User: What is the target, and where does the binder sit?

Advisor: It is a four helix bundle protein from Flavobacteriales, possibly one domain of a longer chain. The site is mostly helical, mixing nonpolar and polar side chains.

User: The target sequence is: MPTDEKFGLTSQMKRCAISIPSNIAEGAGRNNPKEFIHFLGIASGSCYELETQLILLSELQMKNNQDIMPTLQHLTEIQKMIYKLKSSLTSKGLESKL

The starting minibinder is: SAEEEAAEIARELLRRLRESASEEEEELIEKAERAIKRSPKLAALIAEVLALVMGDEDMEEYKEIFKKVKAQ

Computed backbone of the complex, before any changes:
């Protein structure tokens, strides 16, 4: 019965999944490295929340680990991409000020 | 391509989610739709997560597409 999950884990996962790309797009649209870094930070936070929620799906036996693992691996790749992009933006910002 | 199929799945699932979205959620969905056009990896992530939580029947159909995207 998915009704109980409407206000819990499933709803939170939908929001995190949307928030990640939304904040990346918002930051990119600003054409400002400091603002982009800020929105990438928000997207990174949503990644960590989604990671916890995916693990929780398996621990609560709502989905088996085999269904979860590919998504966790994909999420890890996205987290690495965000980190690299933030690092690049930080380096350019520092070089410009120096 | 598998990336285009994942993007189409993401757009369809976002469209379905939008039908019951609040005004705040609609704004996030619009931004996500823009991001999907620019990043196949983000499109696949959205598709995977939404398919996982929205229904088992849809999830099984989409699993093969997601596997192909990740094989790249």
């Amino acid at each position: 019965m998915p009704t109980d999950e409407k206000f819990g884990l499933t709803s939170q996962m939908k929001r995190c999944a949307i928030s990640i790309p939304s904040n990346i797009a918002e930051g990119a649209g600003r054409n400002n490295p400091k603002e982009f870094i800020h929105f990438l930070g928000i997207a990174s936070g949503s990644c960590y929340e989604l990671e916890t929620q995916l693990i929780l799906l398996s621990e609560l036996q709502m989905k088996n680990n085999q269904d979860i693992m590919p998504t966790l691996q994909h999420l890890t790749e996205i987290q690495k991409m965000i980190y690299k992009l933030k690092s690049s933006l930080t380096s350019k910002g520092l070089e410009s000020k120096l | 391509s598998a990336e285009e199929e994942a993007a189409e799945i993401a757009r369809e699932l976002l469209r379905r989610l939008r039908e019951s979205a609040s005004e705040e959620e609609e704004e996030l969905i619009e931004k996500a739709e823009r991001a999907i056009k620019r990043s196949p990896k983000l499109a696949a992530l959205i598709a995977e997560v939404l398919a996982l939580v929205m229904g088992d029947e849809d999830m099984e159909e989409y699993k093969e597409i997601f596997k192909k995207v990740k094989a790249q």

How should I read the results of each substitution in the binder?

Advisor: Every structure and binding effect here is computed, not measured. Each round is compared with the best design so far.

User: Are K41M and K70R together predicted to improve on the start?

Advisor: No, they are roughly equal to it. Binder position 41 loses its backbone hydrogen bond with target H74, while position 70 trades target P70 for a salt bridge with E77. Contacts with target R15 and I18 also disappear, so gains and losses may cancel. The starting design stays.

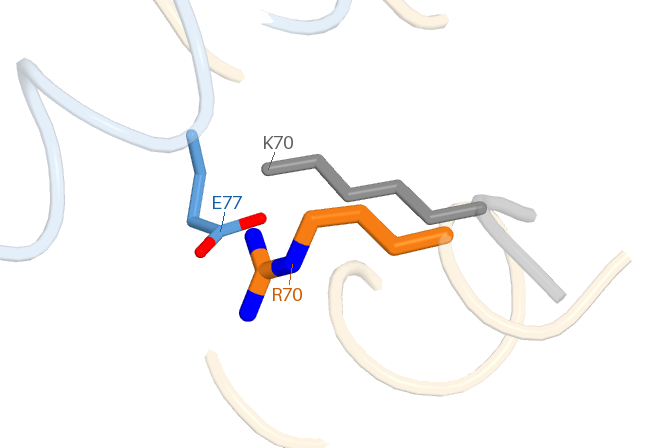
K70R near target E77, with the old binder overlaid on the new pose: old side chain gray, new orange, target residues blue. These views use one predicted model apiece and draw its polar contacts as dashes; only those that persist from model to model count as bonds in the text.

User: Could L17V and K70F give a tighter hold?

Advisor: Yes, a far tighter predicted hold. In the binder's fourth helix, F70 leaves target P70 to lie against H74, E77 and I78, a patch that plausibly suits a broad ring. In the first helix, V17 only grazes target I18, which binder L14 now meets. This round cannot divide the credit, and both are kept.

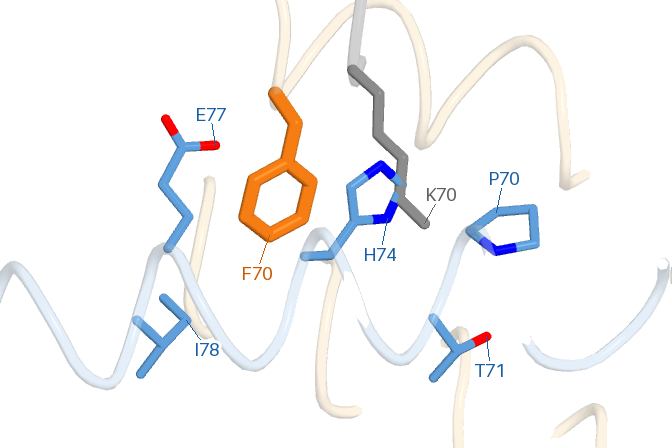
K70F with target P70, T71, H74, E77 and I78.

User: Is complex formation favored or disfavored by L28E?

Advisor: Favored, in the prediction. This second-helix position gives up target I18 but retains its backbone hydrogen bond with S22. A polar side chain may suit the serine's surroundings, though no new contact explains the gain. E28 is carried forward.

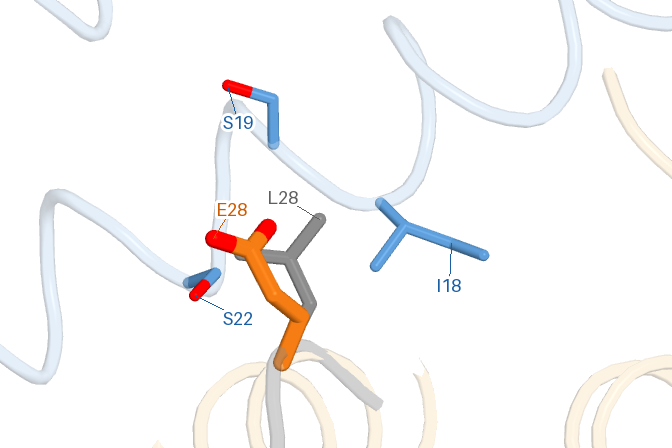
L28E with target I18, S19 and S22.

User: Does the E48Q variant bind more tightly?

Advisor: No, predicted binding is much weaker. In the third helix, E48 hydrogen-bonds to target T71 and H74. Glutamine keeps H74 but leaves T71, shifting toward I78 and M81. The carboxylate, able to accept hydrogen bonds at both oxygens, probably bridges T71 and H74 better. E48 stays.

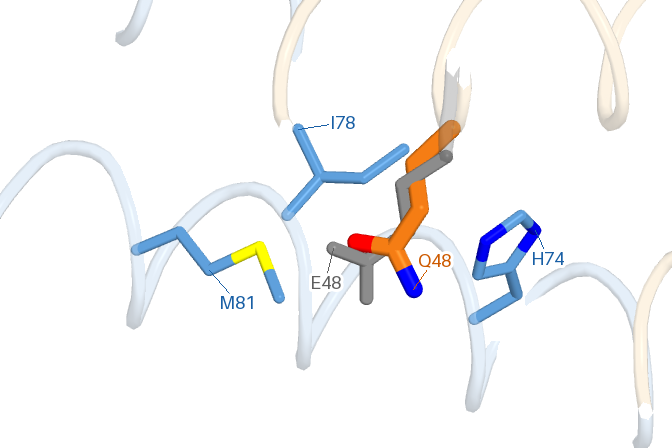
E48Q with target H74, I78 and M81, the old binder overlaid on the new pose.

User: What do K41S and F70S do to affinity?

Advisor: They lower predicted affinity sharply. Binder position 41 swaps target M81 for hydrogen bonds with H74, while S70 merely brushes P70 and H74, leaving E77 and I78. Losing the ring is a likely cause, but the effects are entangled. Neither is kept.

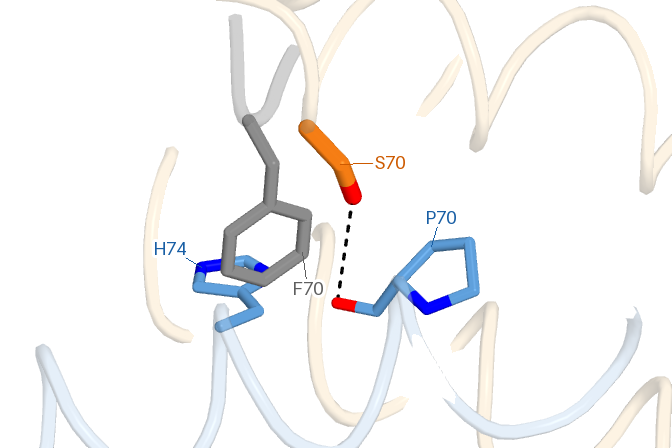
F70S with target P70 and H74, the old binder overlaid on the new pose.

User: Would F70S alone make binding worse or better?

Advisor: Far worse, as modelled. Serine hardly reaches target H74, and binder L45 also loses target I78. Removing the ring is enough for a large loss, suggesting that this patch needs covering. F70 stays.

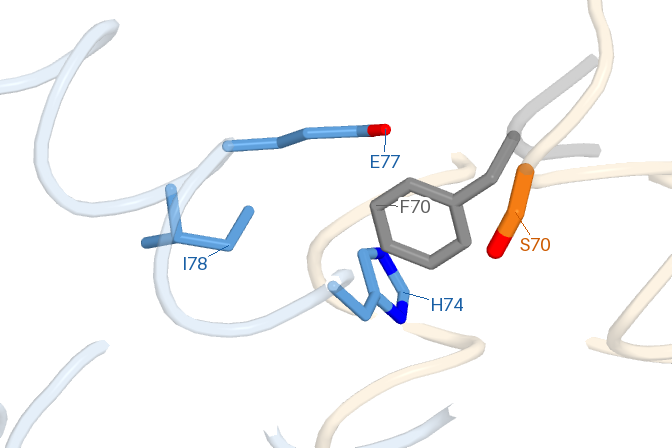
F70S with target H74, E77 and I78.

User: Are E48L and V49I predicted to be an improvement?

Advisor: No, a large step backward. The complex cannot be modelled reliably, so the new contacts are unknown. Leucine cannot make E48's hydrogen bonds to target T71 and H74, and isoleucine might crowd V49's place against target A17 and L50. Either could be responsible, and both are dropped.

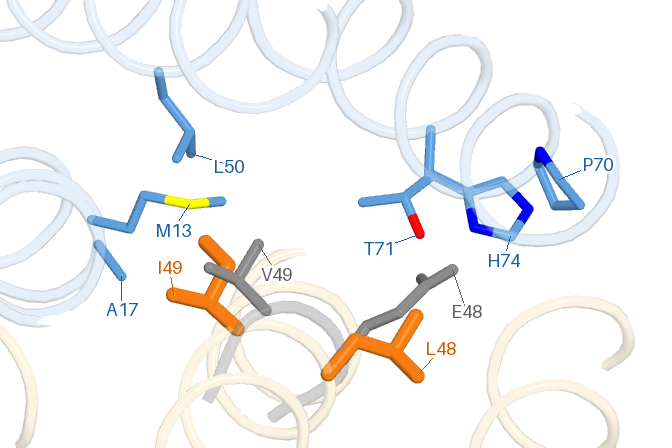
E48L and V49I overlaid on the earlier design's pose, with target M13, A17, L50, P70, T71 and H74.

User: Could A32L tighten the hold?

Advisor: No, the predicted hold is much looser. Alanine in the second helix rests against target P21. Leucine touches both P21 and A25, but the binder sits differently, suggesting too little room in the original arrangement. A32 stays.

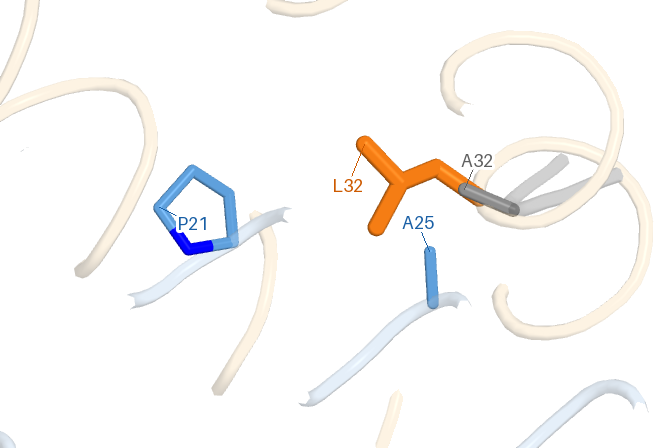
A32L with target P21 and A25, the old binder overlaid on the new pose.

User: Does D58I favor or disfavor complex formation?

Advisor: Neither, according to the prediction. This loop position makes no lasting contact with the target as either residue. The salt bridge from binder K63 to target D67 disappears at no apparent cost. D58 remains.

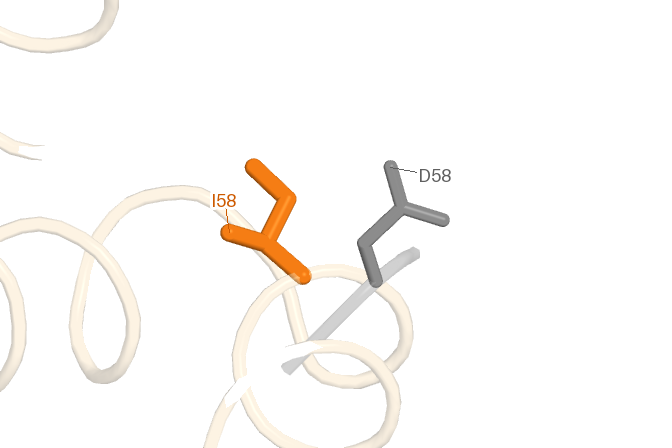
D58I, with no target residue close enough to show.

User: Does the L52I variant bind more tightly?

Advisor: No, predicted binding is essentially unchanged. In the third helix, leucine touches target L57 and K63. Isoleucine exchanges L57 for I68 and T71 and adds a backbone hydrogen bond with that lysine. Either shape seems to fit, and L52 remains.

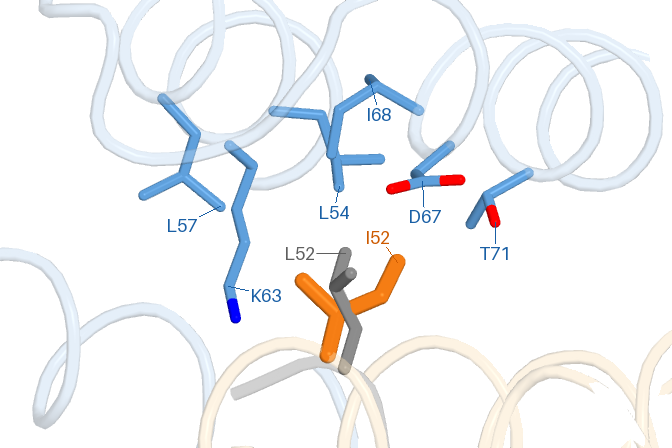
L52I with target L54, L57, K63, D67, I68 and T71.

User: What does L50I do to affinity?

Advisor: It lowers predicted affinity greatly. Binder L50 lies against target K14, whereas isoleucine only skims A17 and P21, and the binder adopts another orientation. Branching next to the backbone may fit poorly here. Leucine stays.

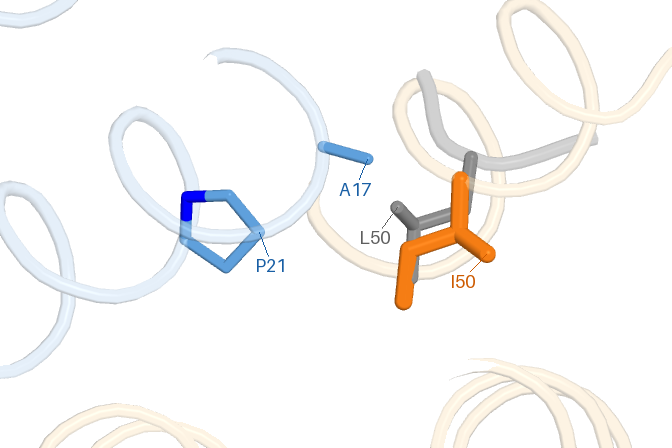
L50I with target A17 and P21, the old binder overlaid on the new pose.

User: Would V53I with F70L be worse or better?

Advisor: Much worse, by prediction. At the end of the third helix, I53 keeps valine's contacts with target T10, M13 and K14. L70 retains target H74 but loses E77 and I78. That points toward the missing ring, although V53I is not tested separately. Both are dropped.

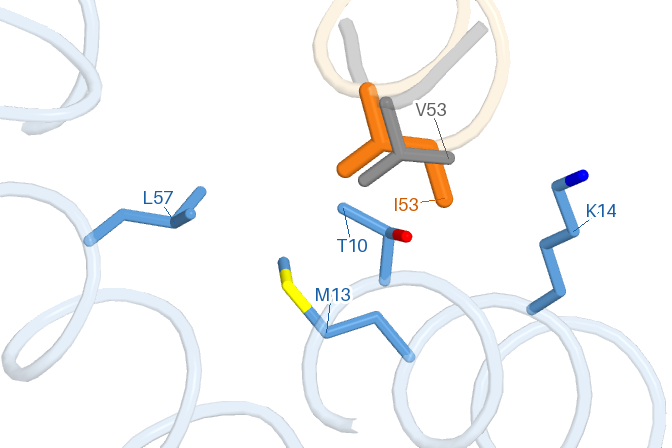
V53I with target T10, M13, K14 and L57.

User: Are V53S and M54Q a predicted improvement?

Advisor: No, about even. Serine still meets target T10, M13 and K14, and position 54 has only glancing contact with K14 before and after. This end of the helix seems to tolerate polar residues. The best design so far stands.

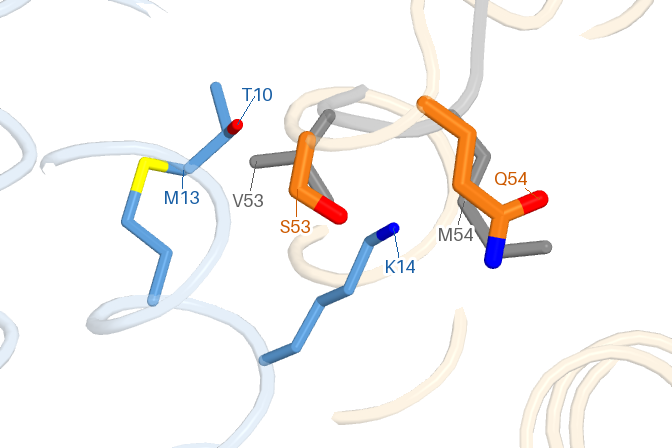
V53S and M54Q with target T10, M13 and K14.

User: Could E28D and F70R give a tighter hold?

Advisor: No, a much looser one in the model. D28 still hydrogen-bonds to target S22, but R70 scarcely reaches P70 and H74, and arginine's earlier salt bridge with E77 is absent. Binder E48 also stops nestling against target T71. Neither substitution is kept.

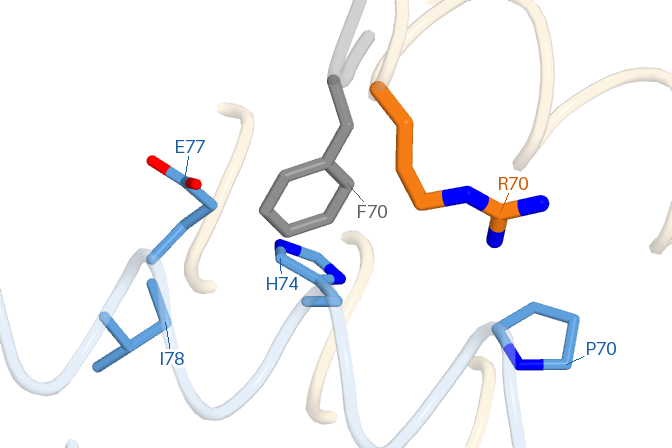
F70R with target P70, H74, E77 and I78.

User: Is complex formation favored or disfavored by E28D alone?

Advisor: Neither; the prediction is about level. The backbone hydrogen bond with target S22 gives way to faint contact with I18 and S22, so that bond seems dispensable. This also implicates F70R in the previous round's loss. E28 remains.

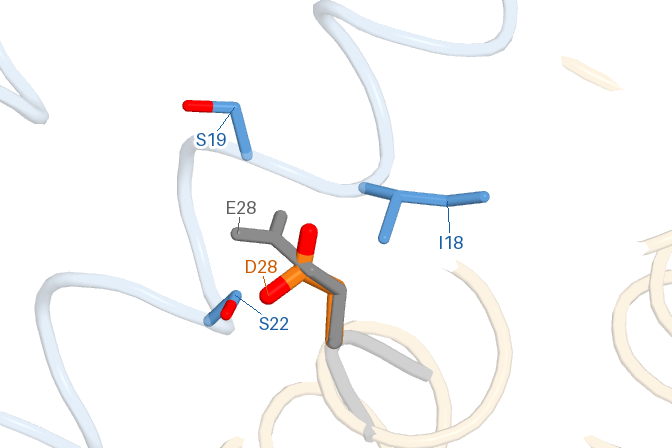
E28D with target I18, S19 and S22.

User: Does the variant with I46L and E57P bind more tightly?

Advisor: Yes, it is predicted to. In the third helix, position 46 keeps target A17 and trades P21 for I18, while binder A32 gains target S22 and binder L42 gains target M81. Loop position 57 has no persistent target contact either way. Leucine may fit better, or proline may stiffen the loop; the pair is not separated. Both are kept.

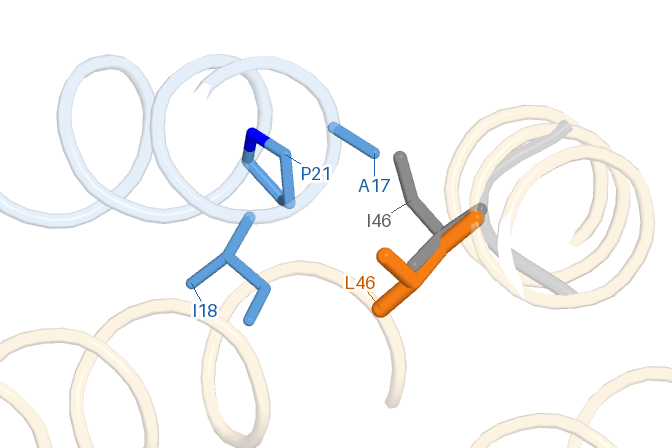
I46L with target A17, I18 and P21.

User: Which design is best overall?

Advisor: The one carrying L17V, L28E, I46L, E57P and K70F. It is predicted to bind far better than the start, with a confidently modelled interface.

Its sequence is: SAEEEAAEIARELLRRVRESASEEEEEEIEKAERAIKRSPKLAALLAEVLALVMGDPDMEEYKEIFKKVFAQ

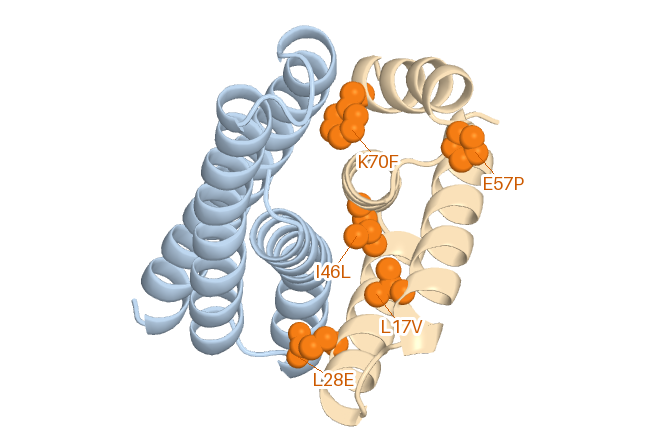
The final complex, target pale blue and binder pale orange, with side chains changed from the start as orange spheres.

User: What does this target want from a binder?

Advisor: The predictions favor an aromatic ring at binder position 70, covering target H74, E77 and I78, and glutamate at 48, bridging target T71 and H74. Nonpolar binder residues line the rest: L42 and L45 around target I78, L46 and V49 at target A17, and L50 against target K14. Binder position 32 does best small, beside target P21, and 28 does well with an acidic residue near target S22. There is latitude at binder positions 52, 53, 54 and 58.

The predictions argue against giving up the ring at 70 or the carboxylate at 48, adding bulk at 32, or putting isoleucine at 50.